# Substitutions in a minibinder against a Variovorax host-attachment protein

Target, the Variovorax "protein required for attachment to host cells" (possibly a single domain of it): MKSQWIVVANASLARIFRQARHGGLEPVEALTHAQSRMHPSELAENDQGGGERDHHDDRFEARNDIRRKEHVRFARALADRLDKGLAAHEFDSLTILAAKPFLGELRQQLSEAVSARIGVALNNDFTALTAADLAQRLQALHATGGVEMHGAS

Starting minibinder, 67 residues: SSEEEMFELIRESFSNPEDVREELRFFIRIRRLADDPELRRNHRRTIRFLRRILRELEEEERRRRGQ

The predicted pose of the binder on its target:
């Protein structure tokens, strides 16, 4: 029987589910990276009292670069976890639900082996959905994934 | 049908043609890496949906320009 993992992620949070035989989603793991949310509002605070102006916005650029690096670090951590799961035979196929730009970053970090297991990727941040709501949204994917409910009572 | 429901789910995740082209390049590449027939069928279906989405978005863009 084929096992599918469903990954729901944004730049700071990922939730991994296994698709159960009954069509529900069973949690496998959650990963968080709080540093991905740092420094969004610090752009002007250091400049408020001066008559001095920087010749360029280099400080804002450096802070944006730090945040991007944290998003890259989280994407790498998630990709490493998926490599581990594949090597341990925990899944045969993969569905990824993550909004851009994080989806693009994640794909850059994925190994070829994990990438080949992706059946579909959706540009959606579903990290706030319950497992039940997520399973309901994904029923079309479940039906095409070959899971059948024959004779079960 | 469940195929049309899957198409609609995927369609909702795209708003411009370049994002679809990027997605198409990705799935075309990884299809060559898959040796499992079920995965290859899934990749073919996803590519078919993405090509349809691309046509729809390009038609919408042309209609806006024609106004």
């Amino acid at each position: 029987m084929k096992s599918q993992w469903i990954v729901v992620a944004n730049a700071s949070l990922a939730r991994i589910f296994r698709q159960a035989r009954h069509g529900g989603l069973e949690p496998v793991e959650a990963l968080t990276h709080a540093q991905s949310r740092m420094h969004p509002s610090e752009l002007a605070e250091n400049d408020q009292g001066g008559g001095e102006r920087d010749h360029h916005d280099d400080r804002f650029e450096a802070r944006n670069d730090i945040r991007r690096k944290e998003h890259v670090r989280f994407a790498r951590a998630l990709a490493d976890r998926l490599d581990k799961g594949l090597a341990a035979h925990e899944f045969d196929s993969l569905t990824i639900l993550a909004a851009k730009p994080f989806l693009g970053e994640l794909r850059q970090q994925l190994s070829e082996a994990v990438s080949a297991r992706i059946g579909v990727a959706l540009n959606n941040d579903f990290t706030a959905l319950t497992a039940a709501d997520l399973a309901q949204r994904l029923q079309a994917l479940h039906a095409t994934g070959g899971v059948e409910m024959h004779g079960a009572s | 049908s469940s195929e049309e429901e899957m198409f609609e789910l995927i369609r909702e995740s795209f708003s411009n043609p370049e994002d679809v082209r990027e997605e198409l390049r990705f799935f075309i590449r990884i299809r060559r890496l898959a040796d499992d027939p079920e995965l290859r069928r899934n990749h073919r279906r996803t590519i078919r949906f993405l090509r349809r989405i691309l046509r729809e978005l390009e038609e919408e863009e042309r209609r806006r320009r024609g106004q």

The site centered on target residues I118 to N123, a largely nonpolar stretch running from a loop into a strand. The binder's first helix lay against target V120, L122, L141 and T144. Its second covered target I118 to V120 and formed salt bridges with K100 and R107, and its third hydrogen-bonded to the target backbone at A116, I118 and G119.

Nothing was assayed: all structures and effects on binding were a model's predictions. Each step was compared with the parent, the best design up to that point.

## Step 1: A34L and D36P

In a binder loop, A34 grazed target A116 and D36 formed a salt bridge with target K2. With leucine and proline there, the design was expected to be a much weaker binder and was dropped. It could not be placed reliably on the target. Lost charge pairing, a stiffened loop or added bulk could each have been responsible.

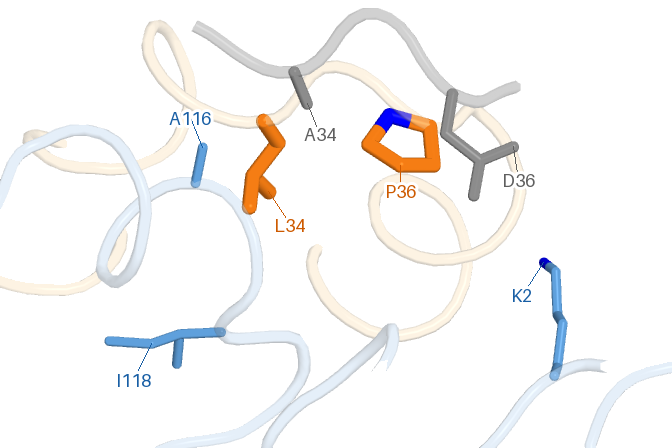
A34L and D36P near target K2, A116 and I118, with old side chains in gray, new ones in orange and target residues in blue. These views use one predicted model apiece and draw its polar contacts as dashes; some don't hold up in repeat predictions, and the text doesn't count them.

## Step 2: N42A

N42, in the binder's third helix, made only slight contact with target G119. Alanine was expected to give a much stronger binder, and this design became the parent. A42 touched G119 just as lightly, while binder F26 gained contact with target S115. The contacts explained little of so large a gain; alanine's preference for helices may have steadied the binder.

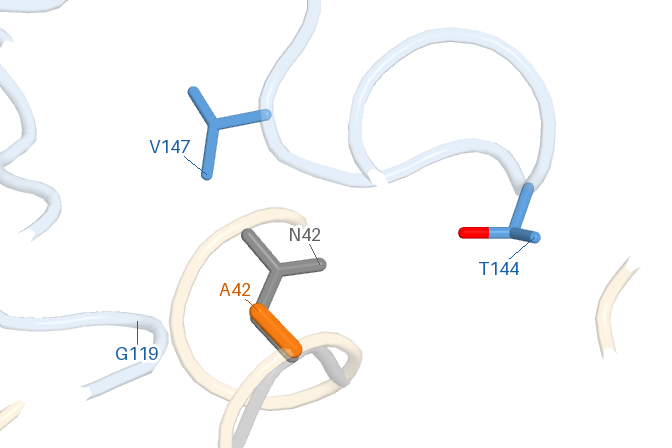
N42A with target G119, T144 and V147.

## Step 3: E12K

E12, in the binder's first helix, brushed target R137. Reversing its charge left predicted binding about the same, and the parent was retained. K12 had no lasting contact with the target, suggesting that this position contributed little.

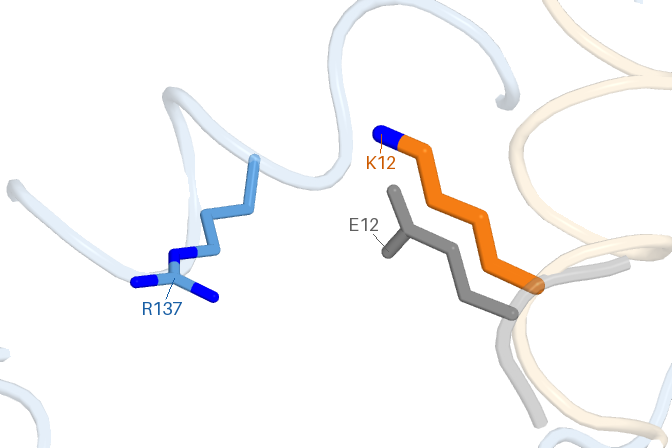
E12K beside target R137.

## Step 4: E23N

E23, in the binder's second helix, formed a salt bridge with target R107. The asparagine variant was expected to be a stronger binder and was carried forward. N23 hydrogen-bonded to the backbone of target A121. Binder E22 took up the bridge to R107, and binder F14 and F27 gained contact with target N123 and A121 respectively, though binder S13 lost its backbone hydrogen bond with N123. A short, neutral amide probably suited the exposed strand backbone.

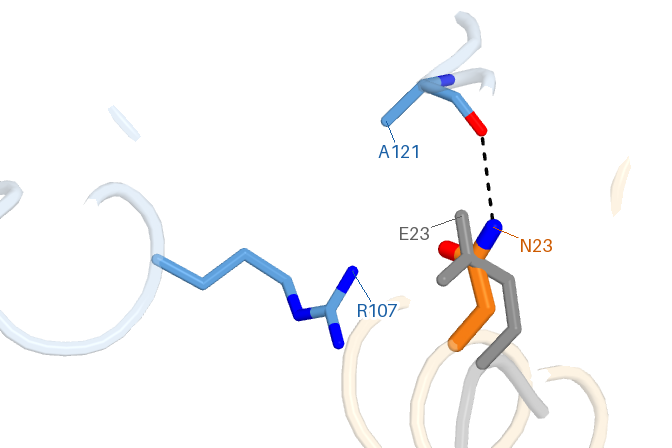
E23N with target R107 and A121.

## Step 5: F27L and A34F

F27, in the binder's second helix, lay across target I118 to A121, while loop residue A34 grazed target A116. Together the substitutions were expected to make a much weaker binder, so neither was kept. No dependable bound structure emerged. Removing the ring from the middle of the site was a plausible cause, but so was bulk at position 34, which step 1 had also introduced.

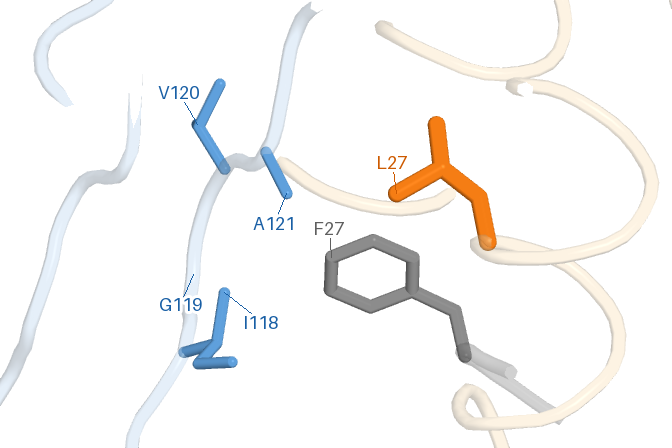
F27L with target I118, G119, V120 and A121.

## Step 6: S13R

S13, in the binder's first helix, rested against target L122 and N123. A much weaker binder was expected with arginine, and serine stayed. The model could not settle on a binding position, perhaps because a long, charged side chain did not fit so near the strand.

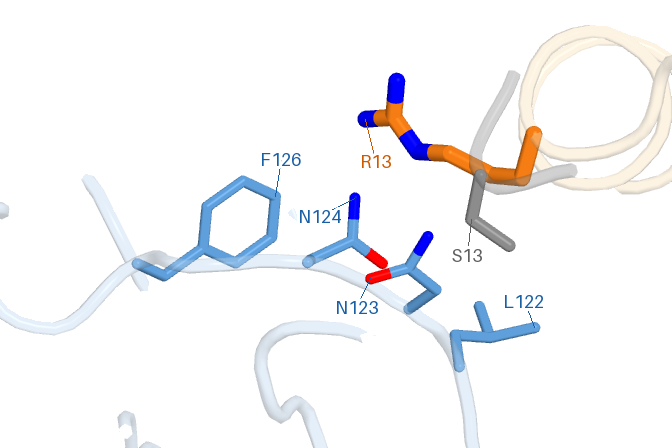
S13R with target L122, N123, N124 and F126.

## Step 7: E8A and E22A

E8, in the binder's first helix, had no persistent target contact; E22, in the second, leaned on target R107 and paired with its charge. The double alanine variant was expected to be a stronger binder and became the parent. A22 only skimmed R107, and binder L9 and S13 drew back from target L122 and N123 respectively. These losses did not explain the gain. More stable helices or less negative charge might, but neither substitution was tested alone.

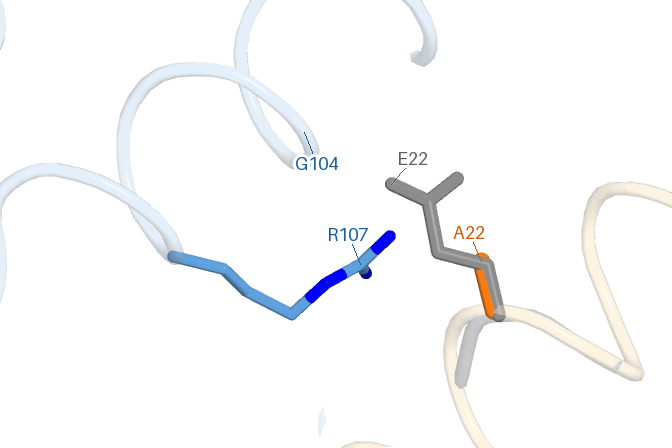
E22A with target G104 and R107.

## Step 8: L33K

L33, at the end of the binder's second helix, sat against target E112. Lysine was expected to produce a much weaker binder and was rejected. K33 only grazed target E112 and A116, forming no salt bridge, and binder H43 lost its hydrogen bond to the A116 backbone. Nonpolar contact apparently mattered more here than an opposite charge.

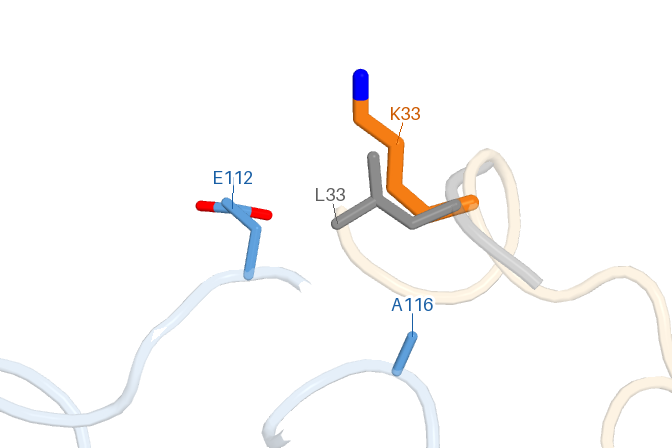
L33K with target E112 and A116.

## Step 9: L33I

The same binder leucine, still against target E112, was changed to isoleucine. The variant was expected to bind about as well as the parent and was not adopted. I33 made close contact with target E112 and A116, consistent with a position that accepted either branched hydrophobic side chain.

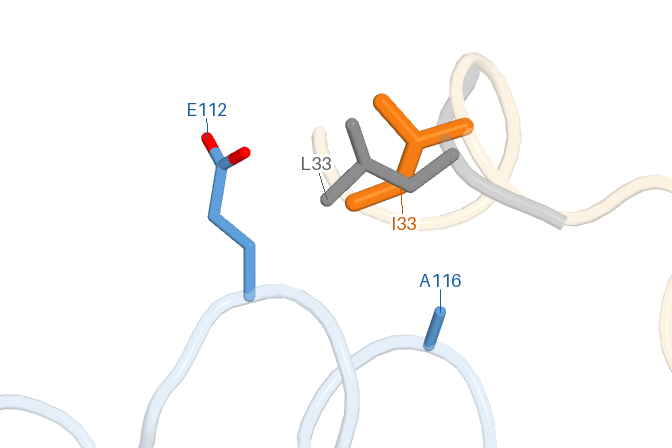
L33I with target E112 and A116.

## Step 10: F14L

F14, in the loop after the binder's first helix, covered target L122 and N123. The leucine variant was expected to be a much weaker binder, so F14 remained. No reliable complex was obtained. Since leucine is also hydrophobic, the ring's size or flat shape was probably what counted.

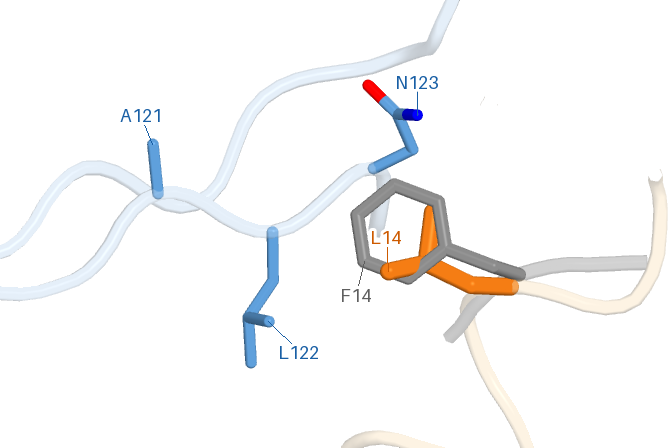
F14L with target A121, L122 and N123.

## Step 11: S2L

S2, at the start of the binder's first helix, did not consistently reach the target. With leucine, an equally strong binder was expected, more or less, and the parent stood. L2 met target A140 and A143, while binder L9 and S13 regained contact with target L122 and N123 respectively. Added contact at the rim seemed to be worth little.

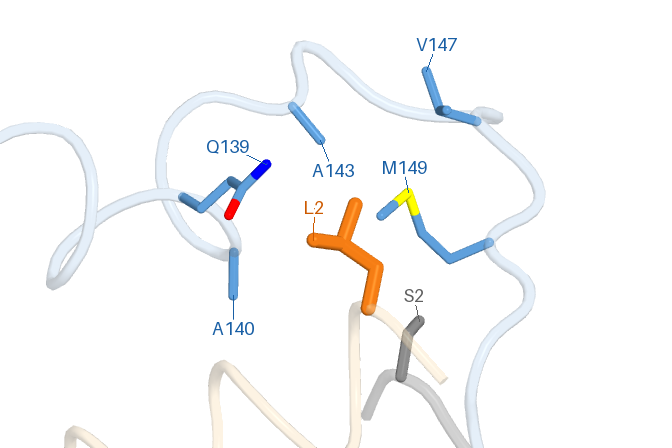
S2L with target Q139, A140, A143, V147 and M149.

## Step 12: I10L, S13H and H43W

In the binder's first helix, I10 nestled against target V120, L122 and L141, and S13 lightly touched target L122 to N124. In the third, H43 hydrogen-bonded to the target backbone at A116 and I118. The triple variant was expected to be a much weaker binder and was discarded. Its placement was uncertain. Tryptophan may have disrupted the backbone bonds, although either first-helix change could also have spoiled the fit.

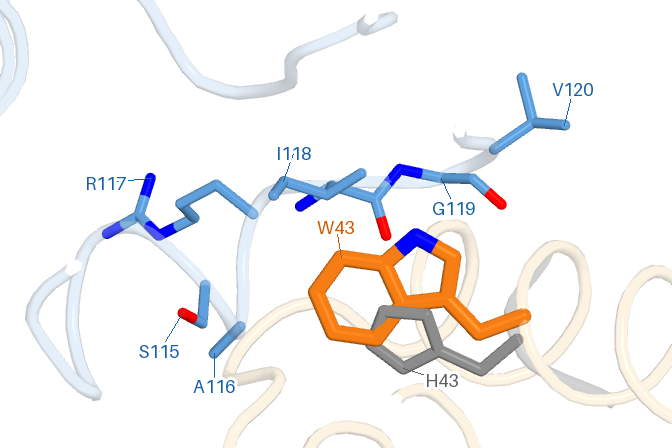
H43W, laid onto the earlier design's pose, with target S115 to V120.

## Step 13: L9F, R32K and E38D

Binder L9, in the first helix, contacted target L141; R32, in the second, had no regular partner on the target; and E38, in the third, brushed target K2. The combination was expected to be a stronger binder, and all three substitutions were carried forward. F9 reached target L122, F126, R137, L138, A140 and L141. D38 formed a salt bridge with K2, and K32 stayed unengaged. Filling the largely hydrophobic patch between strand and helix probably helped, but its share could not be separated from the other changes.

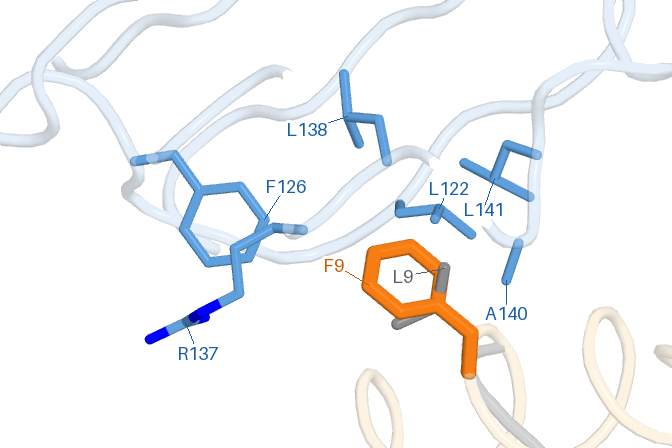
L9F with target L122, F126, R137, L138, A140 and L141.

## Step 14: R45K

R45, in the binder's third helix, skimmed target T144 and G145. Lysine was expected to make the binder neither appreciably stronger nor weaker, and R45 was kept. K45 hydrogen-bonded to the T144 backbone, a bond that may have offered little over contact with water.

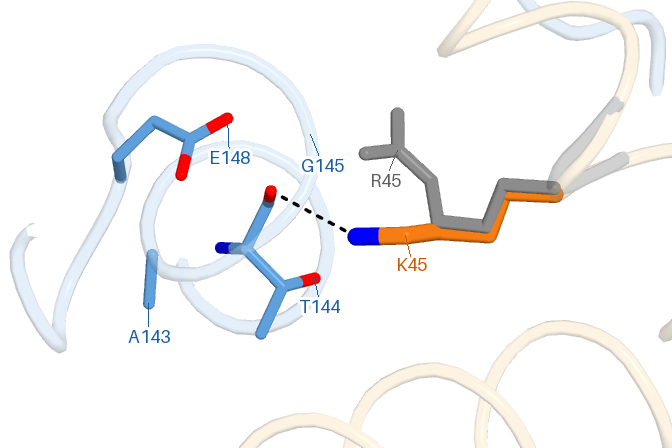
R45K with target A143, T144, G145 and E148.

## Step 15: A22E and L39I

Binder A22 lay just within reach of target R107, and L39, in the third helix, rested on target R117. A binder of similar strength was expected from the pair, which left the parent in place. E22 restored the salt bridge to R107 and I39 stayed on R117, but binder I30 and H43 lost their interactions with target A116. Gains and losses may have cancelled, or the bridge may have added little, as step 7 suggested.

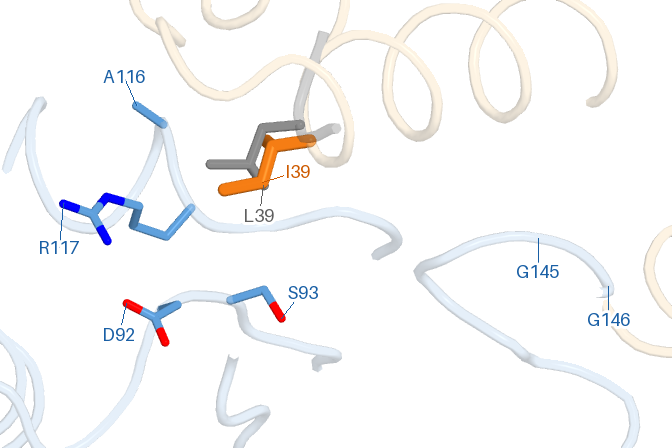
L39I with target D92, S93, A116, R117, G145 and G146.

## Step 16: F9H and D38R

Binder F9 occupied the patch around target L122, F126 and L138, and binder D38 paired with target K2. This variant was expected to be a much weaker binder and was set aside. H9 held only target A140 and L141, while R38 left K2 for target H150, touching it and bonding to its backbone. A polar ring probably suited the patch poorly, and arginine may have been repelled by K2; either could have driven the decline.

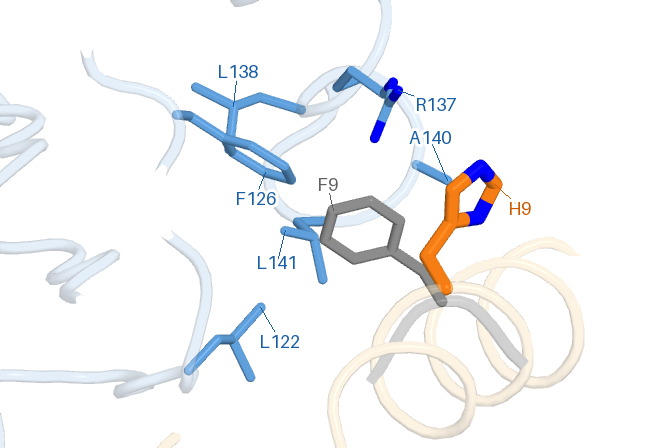
F9H with target L122, F126, R137, L138, A140 and L141.

## Step 17: N23Y and H43I

Both binder residues hydrogen-bonded to the target backbone, N23 at A121 and H43 at A116 and I118. Replacing them was expected to yield a much weaker binder, and the parent was unchanged. The model found no convincing arrangement of the complex. Isoleucine's side chain cannot form hydrogen bonds and tyrosine is far larger than asparagine, so either attachment point, or both, may have failed.

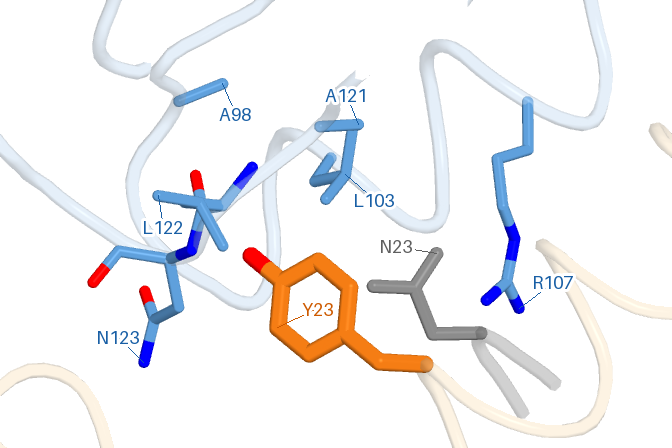
N23Y with target A98, L103, R107 and A121 to N123.

## Step 18: N23Q and F27N

In the binder's second helix, N23 bonded to the backbone of target A121 and F27 covered target I118 to A121. The resulting design was expected to be a much weaker binder and was not kept. Q23 preserved the backbone bond and added a hydrogen bond to target R107, but N27 made no sustained contact. Binder F26, I30 and L33 gained contacts, while I10, S13 and F14 lost theirs with target L141, N124 and L122 respectively. Loss of the ring was the likelier cause, though it was not isolated.

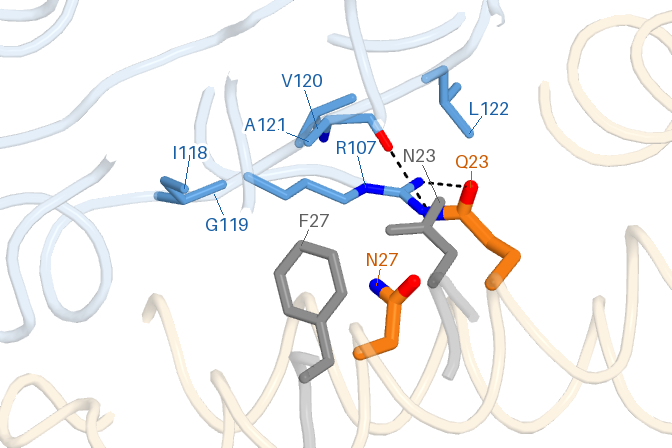
N23Q and F27N with target R107 and I118 to L122.

## The resulting design: E8A, L9F, E22A, E23N, R32K, E38D and N42A

The best design came from step 13 and included the substitutions from steps 2, 4 and 7. It was expected to be a much stronger binder than the starting design, and its interface was modelled with confidence.

Final sequence: SSEEEMFAFIRESFSNPEDVRANLRFFIRIRKLADDPDLRRAHRRTIRFLRRILRELEEEERRRRGQ

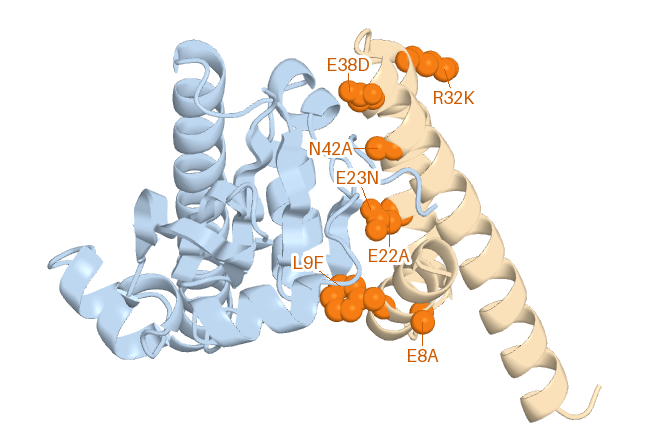
The whole final complex, with the target in pale blue, the binder in pale orange and side chains that differ from the start as orange spheres.

## What the predictions favored

The predictions favored hydrophobic cover over target I118 to L122 and the neighboring patch at F126, L138 and L141. Binder F9, F14 and F27 supplied aromatic rings, supported by M6, I10 and F26. The evidence was cleanest for F14, since positions 9 and 27 changed only alongside others. Leucine or isoleucine suited binder position 33, and alanine was strongly preferred to asparagine at 42.

They also favored polar side chains that reached the target backbone: binder N23 to A121, and H43 to A116 and I118. Binder T46 did likewise at G119 but was never varied. Binder acids D19, D36 and D38 paired with target K100 or K2, although an added salt bridge or rim contact did not guarantee stronger predicted binding.

The changes to avoid, by these predictions, were leucine at binder position 14, arginine at 13 and lysine at 33. Also disfavored were combinations that replaced phenylalanine at 9 or 27, removed H43 or the acids facing target K2, or enlarged position 34.